An arginine projects from a helix of the target, a DUF1566 domain-containing protein from Vibrio, one turn away from a glutamine. A nanobody sits against this helix and the neighbouring loops. All structures and binding changes here are computed, not measured.

Target: METDNHGPTGEFATFRNLEPTRLCAQYNTIGLYGRTNWRLATRDELSSLHSHYGNMFNAKGWATGDFYWSATSSGSNYYRVALGDGVVGSSPLSYHNYASCVSDS

Starting nanobody: QVQLQESGGGLVQPGGSLRLSCAASGSVSSLDDRGWYRQAPGKQREPVAISLTESLHLYAEPVKGRFTISRDNAQNKVYLQMNSLKPEDTAVYYCWLQSFDTGEESWGQGTQVTVSS

Here is the predicted structure of the unmutated complex.
Amino acid sequence: METDNHGPTGEFATFRNLEPTRLCAQYNTIGLYGRTNWRLATRDELSSLHSHYGNMFNAKGWATGDFYWSATSSGSNYYRVALGDGVVGSSPLSYHNYASCVSDS
Amino acid sequence: QVQLQESGGGLVQPGGSLRLSCAASGSVSSLDDRGWYRQAPGKQREPVAISLTESLHLYAEPVKGRFTISRDNAQNKVYLQMNSLKPEDTAVYYCWLQSFDTGEESWGQGTQVTVSS
């Protein structure tokens, strides 16, 4: 699984839920890094990143000042994961969170 | 309905520069993705650059580092600054917009860019 490393310009960018899905879709349109299967990561995938690396800012320089959107739904909300400490929450579509797209190999 | 009109194409020598402009009118939102595609003779139309927000832009690999997309949300304009142009950049360049709400695509009529010595 490859990541977009929190996006080419997205170090400080946050997104409403629908915007991260469009981000990953446009990555596919442009063929970012030669790939066309980009998608938003699931809650479990984000949690696995934190379990493996710990604080993602310390490990890889990812922004950790806020949560990351996941593709995993929780009713009308979506799960989000803090990649600084691994905390999982859920938020309505009106919230802003970071986004990172992933691509399966 | 969105209407798109390109300008700024022309003939330029290799290594030269051109700036394309696109005026958008109608029901345009700052949330709409917009950008530029191109089509060379005998080839499929391909994406060149896509602007998702005022600060988030994507580029096709062949143009990365040479082309810069920008937008003016107040005037509903999209620009493509093309530097270090190469013969393989020769194509008709189309302005493109995709509605955030519906996914509906809109296209300009195209402007010809020819890079030749």

Numbering runs sequentially along each chain. Every substitution is in the nanobody, and each step is compared with the working design, the best so far.

## Step 1: CDR1

Leu31 hydrogen-bonds through its backbone to target Arg22, while Asp33 salt-bridges Arg22 and hydrogen-bonds to target Gln26. Do Leu31 to Arg and Asp33 to Phe make a weaker or stronger partner?

Prediction: Stronger, it appears, and both carry forward. Phe33 lies against target Arg22, Leu23 and Gln26, and nanobody Trp96 now meets Gln26, though a few contacts elsewhere disappear. Broad packing may outweigh both the lost salt bridge and Arg31's proximity to the like-charged target Arg16.

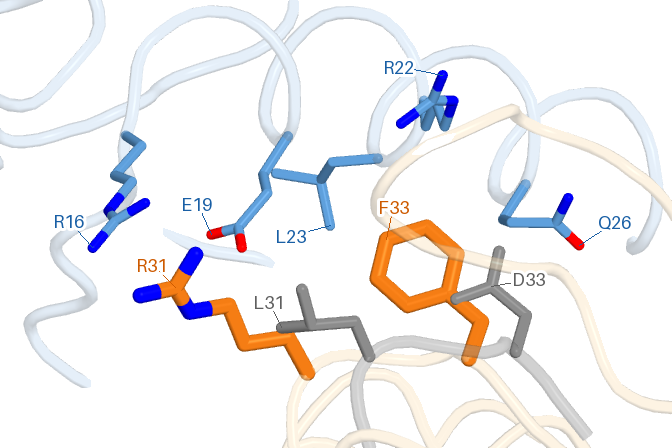
Asp33 to Phe and Leu31 to Arg near target Arg16, Arg22, Leu23 and Gln26, with old side chains gray, new ones orange and target residues blue. These views use one predicted model apiece and draw its polar contacts as dashes; the text goes by what most predictions agree on, which may be fewer bonds.

## Step 2: Positions 52 and 96

Leu52 rests on target Leu23, Gln26 and Tyr27, and Trp96 on Gln26. How do Leu52 to Asn and Trp96 to Leu affect the bound state?

Prediction: It is greatly destabilised, with no reliable placement of the nanobody. Losing two large nonpolar surfaces around Gln26 is a plausible cause.

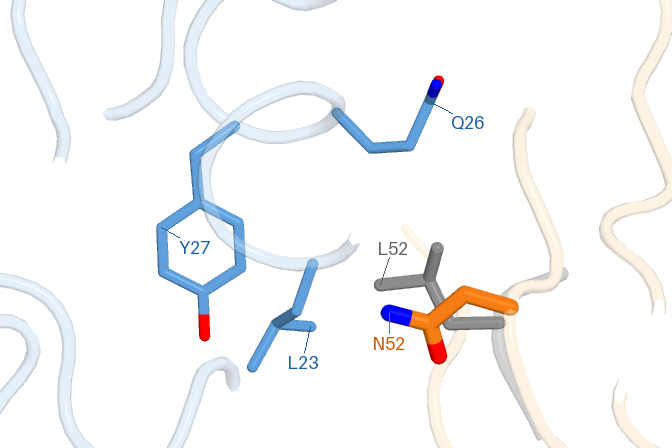
Leu52 to Asn, overlaid on the earlier pose, beside target Leu23, Gln26 and Tyr27.

## Step 3: Positions 52, 99 and 101

Leu52 covers the target helix, while Ser99 and Asp101 graze target Arg22. Do Leu52 to Ser, Ser99 to Asn and Asp101 to Ser gain or lose affinity?

Prediction: Likely to lose affinity. Ser52 hydrogen-bonds to Gln26 and the Ser101 backbone to Arg22, but Phe33 loses target Leu23 and Trp96 loses Gln26. The new bonds apparently cannot replace the packing.

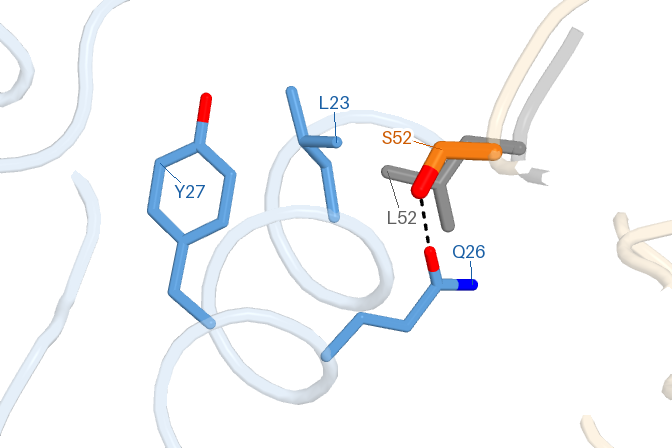
Leu52 to Ser beside target Leu23, Gln26 and Tyr27.

## Step 4: Positions 33 and 101

Phe33 spans target Arg22, Leu23 and Gln26; Asp101 only brushes Arg22. Do Phe33 to Thr and Asp101 to Ala increase binding, decrease it or leave it unchanged?

Prediction: Sharply decreased, and the pose becomes uncertain. Threonine probably cannot cover the ring's footprint, though Ala101 may contribute.

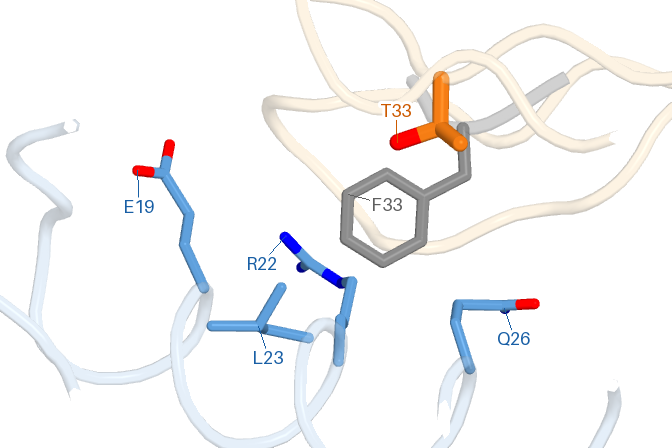
Phe33 to Thr near target Arg22, Leu23 and Gln26.

## Step 5: Positions 58 and 59

Leu58 sits against target Tyr27 and Ile30, and Tyr59 skims Ile30. Are Leu58 to Asp and Tyr59 to His favourable for binding?

Prediction: Strongly unfavourable, leaving no dependable pose. Burying a carboxylate against this hydrophobic patch would be costly, making Asp58 the likelier cause.

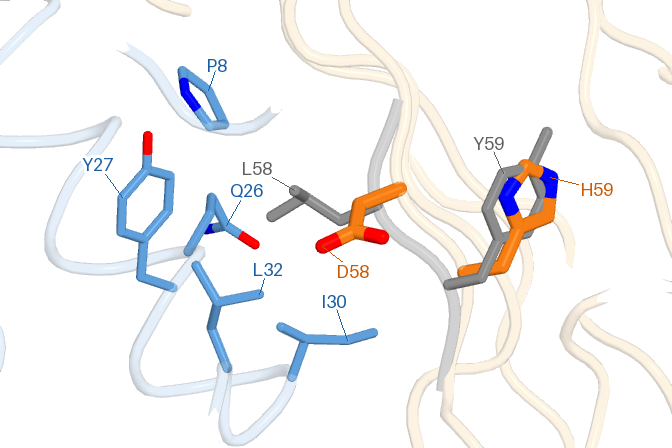
Leu58 to Asp and Tyr59 to His, overlaid on the earlier pose, near target Tyr27 and Ile30.

## Step 6: Positions 33, 52 and 99

Phe33 and Leu52 share target Leu23 and Gln26, while Ser99 grazes Arg22. Are Phe33 to Leu, Leu52 to Tyr and Ser99 to Thr beneficial, detrimental or neutral?

Prediction: Highly detrimental; no convincing complex emerges. Moving the ring from position 33 to 52 keeps similar overall bulk, which suggests that shape matters at each position.

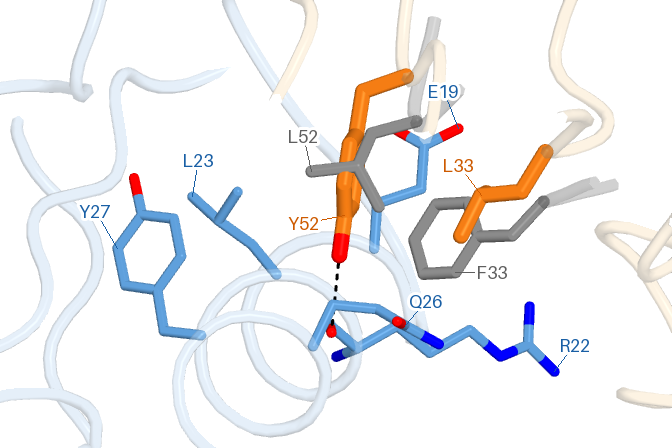
Leu52 to Tyr and Phe33 to Leu near target Arg22, Leu23, Gln26 and Tyr27.

## Step 7: Positions 33, 98 and 99

Phe33 lies along the target helix, Gln98 hydrogen-bonds to target Gln26, and Ser99 lightly touches Arg22. Do Phe33 to Tyr, Gln98 to Glu and Ser99 to Glu make a weaker or stronger partner?

Prediction: Weaker, it appears. Tyr33 keeps the packing and bonds to the target Glu19 backbone. Glu98 salt-bridges Arg22, which also bonds to the Glu99 backbone. These gains leave the result unexplained, although Gln98's bond to Gln26 is gone.

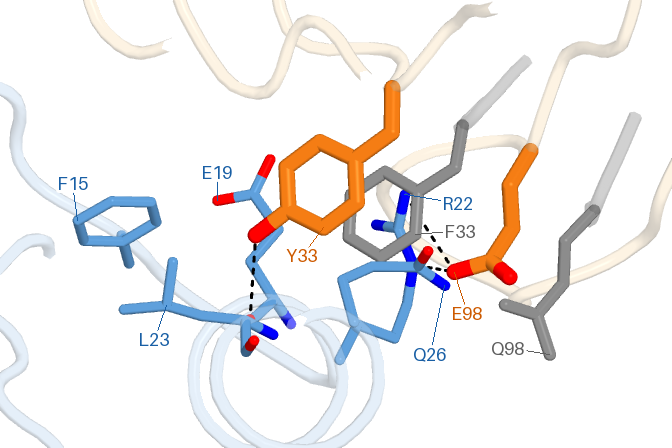
Phe33 to Tyr and Gln98 to Glu near target Glu19, Arg22 and Gln26.

## Step 8: Positions 31 and 100

Arg31 sits near target Arg16. Phe100 rests on target Glu19 and bonds through its backbone to Arg22. How do Arg31 to Lys and Phe100 to Tyr affect the bound state?

Prediction: It is essentially unaltered, so the working design stays. Lys31 brushes target Thr14 and His96, and Tyr100 repeats phenylalanine's contacts, as might be expected of conservative substitutions.

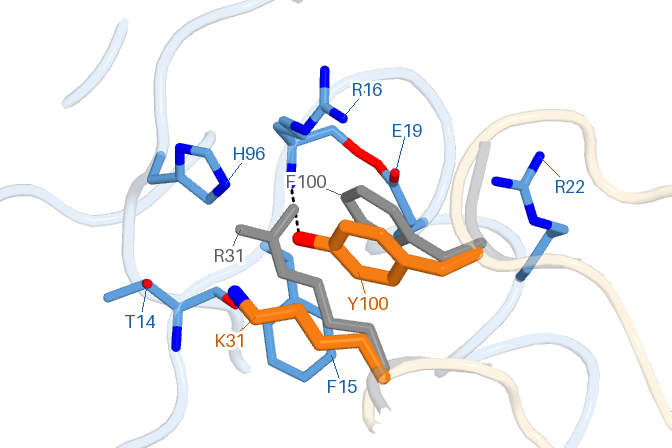
Phe100 to Tyr and Arg31 to Lys near target Thr14, Arg16, Glu19 and Arg22, with the old binder overlaid on the new pose.

## Step 9: Positions 33, 52 and 57

Phe33 and Leu52 both contact target Leu23 and Gln26; His57 has no consistent partner. Do Phe33 to His, Leu52 to Val and His57 to Tyr gain or lose affinity?

Prediction: Likely to lose a great deal, with no trustworthy pose. A more polar ring and a shorter aliphatic side chain may together leave Leu23 poorly covered.

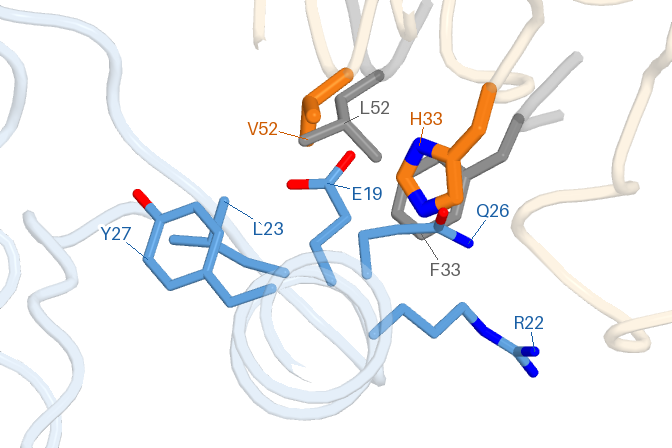
Phe33 to His and Leu52 to Val near target Arg22, Leu23, Gln26 and Tyr27.

## Step 10: Positions 52 and 55

Leu52 reaches target Leu23, Gln26 and Tyr27, while Ser55 skims target Glu11. What do Leu52 to Val and Ser55 to Tyr do to binding?

Prediction: It decreases. Tyr55 settles against Glu11, but Val52 keeps only Leu23 and is probably too short. The pose survives, so valine alone seems not to explain step 9.

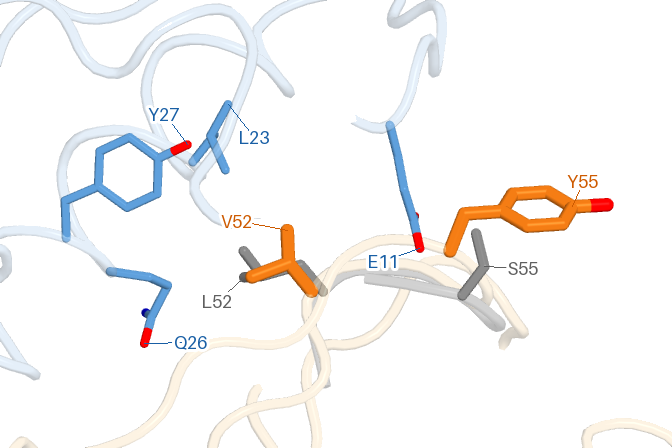
Leu52 to Val and Ser55 to Tyr near target Glu11, Leu23, Gln26 and Tyr27.

## Step 11: Positions 50 and 100

Ile50 contacts target Ile30, and Phe100 contacts target Glu19 and Arg22. Are Ile50 to Leu and Phe100 to Tyr favourable for binding?

Prediction: Favourable, and both join the working design. Each keeps its partners, and nanobody Leu56 now meets target Tyr27. Tyr100 brought no gain alongside Lys31, so leucine's different branching may help CDR2 settle, though neither substitution is tested alone.

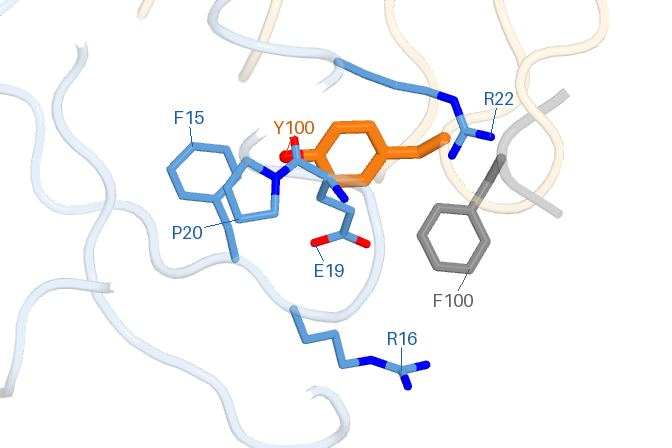
Phe100 to Tyr near target Glu19, Pro20 and Arg22.

## Step 12: Positions 31 and 50

Arg31 now salt-bridges target Glu19 and hydrogen-bonds to the target Thr14 backbone; Leu50 touches Ile30. Are the reversions Arg31 to Leu and Leu50 to Ile beneficial, detrimental or neutral?

Prediction: Detrimental. Ile50 still reaches Ile30, but Leu31 merely brushes Glu19. Losing arginine's polar contacts probably matters, and undoing Leu50 may too.

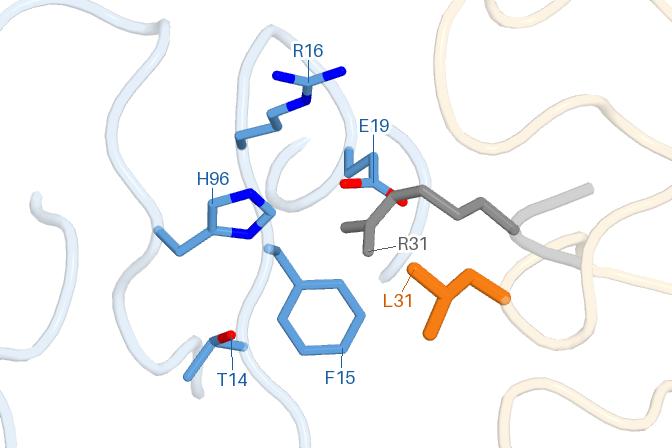
Arg31 to Leu near target Thr14, Arg16 and Glu19.

## Step 13: Positions 33, 56 and 102

Phe33 covers the target helix, Leu56 rests on target Tyr27, and the Thr102 backbone bonds to Arg22. Do Phe33 to Asp, Leu56 to Phe and Thr102 to Asp make a weaker or stronger partner?

Prediction: Much weaker, it appears, with no settled pose. The starting design accommodates Asp33, so its new surroundings, including the bulkier Phe56 and charged Asp102, may share responsibility.

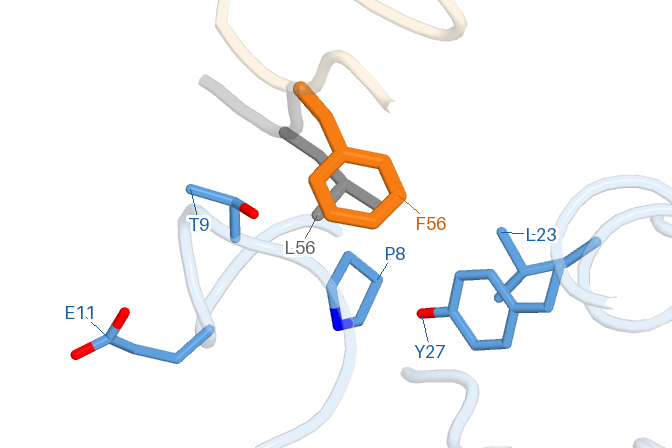
Leu56 to Phe near target Thr9, Leu23 and Tyr27.

## Step 14: Positions 55, 100 and 102

Ser55 hydrogen-bonds to target Glu11, Tyr100 lies on target Glu19, and the backbones of Tyr100 and Thr102 bond to Arg22. How do Ser55 to Phe, Tyr100 to Met and Thr102 to Asn affect the bound state?

Prediction: It is stabilised, and all three carry forward. Phe55 leans on Glu11, and Met100 lies against both Glu19 and Arg22, keeping its backbone bond. Asn102 only grazes Arg22. Added packing along the carbon stems of charged side chains may outweigh the lost hydrogen bonds.

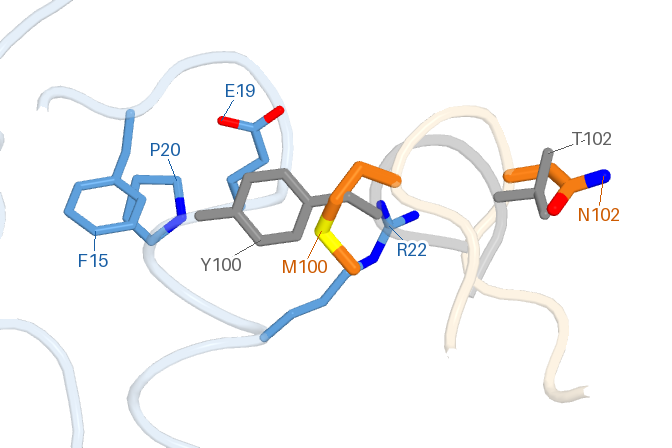
Tyr100 to Met and Thr102 to Asn near target Glu19 and Arg22.

## Step 15: Positions 33 and 53

Phe33 spans target Arg22, Leu23 and Gln26. Thr53 hydrogen-bonds to target Glu11 and nestles against Ala13 and Phe15. Do Phe33 to Ile and Thr53 to Arg gain or lose affinity?

Prediction: Likely to lose heavily. Arg53 salt-bridges Glu11 and keeps Phe15 but loses Ala13, while Ile33 touches only Gln26. Once more, a salt bridge seems a poor trade for close packing.

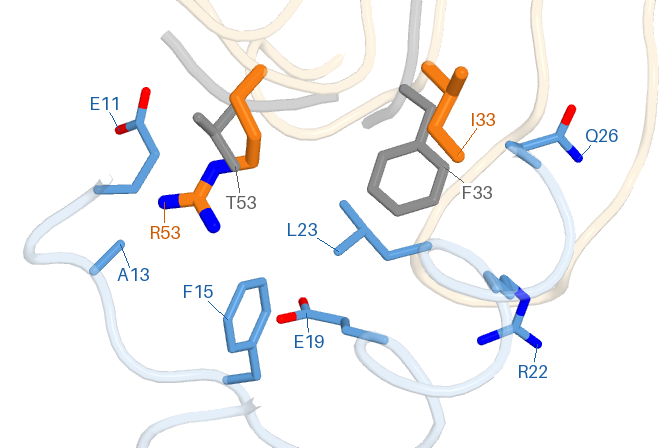
Thr53 to Arg and Phe33 to Ile near target Glu11, Ala13, Phe15, Leu23 and Gln26.

## Step 16: Positions 59, 98 and 100

Tyr59 skims target Ile30, Gln98 bonds to Gln26, and Met100 covers Glu19 and Arg22. What do Tyr59 to Trp, Gln98 to Leu and Met100 to Asp do to binding?

Prediction: It decreases. Trp59 adds little, and Leu98 trades the Gln26 bond for contact with Arg22. Asp100 salt-bridges target Arg16 but sits near the negative Glu19, so repulsion and lost packing may cancel that benefit.

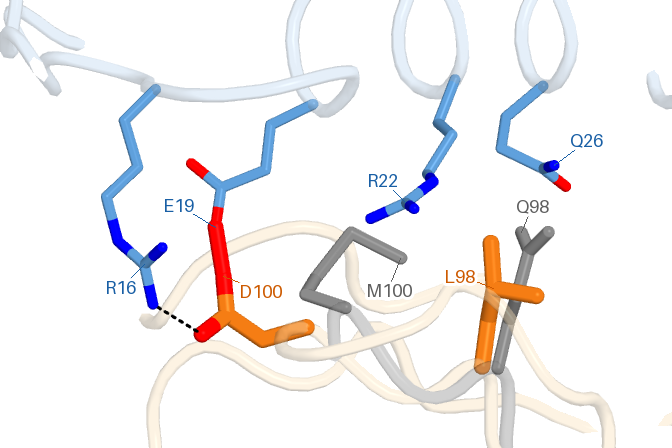
Met100 to Asp and Gln98 to Leu near target Arg16, Glu19, Arg22 and Gln26.

## What the target wants

The best design comes from step 14 and carries Arg31, Phe33, Leu50, Phe55, Met100 and Asn102. It has a confidently modelled interface and is predicted to bind far better than the start.

Final nanobody: QVQLQESGGGLVQPGGSLRLSCAASGSVSSRDFRGWYRQAPGKQREPVALSLTEFLHLYAEPVKGRFTISRDNAQNKVYLQMNSLKPEDTAVYYCWLQSMDNGEESWGQGTQVTVSS

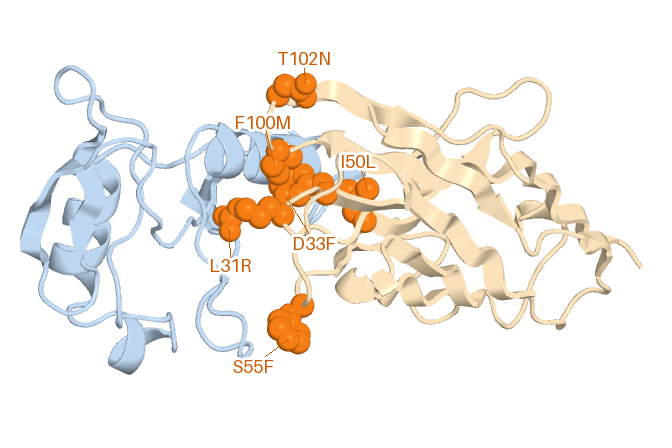
The whole final complex, with the target pale blue, the binder pale orange and side chains that differ from the start as orange spheres.

The predictions favour nonpolar cover along the target helix: phenylalanine at nanobody position 33 over Arg22, Leu23 and Gln26, and leucine at 52 over Leu23, Gln26 and Tyr27. Every variant replacing either fares worse, though always with other substitutions. Nanobody Pro47, Leu50, Leu56 and Leu58 extend this cover across target Tyr27, Thr29 and Ile30, while Trp96 and the hydrogen-bonding Gln98 hold target Gln26.

At the edges, the predictions favour a long positive side chain at 31 near target Glu19 and a compact hydrogen-bonder at 53 near Glu11. The best design also places a ring at 55 against Glu11 and flexible methionine at 100 between Glu19 and Arg22. The predictions argue against shrinking 33 or 52, putting charge at 58, and giving up packing or the Gln98 hydrogen bond for a new salt bridge.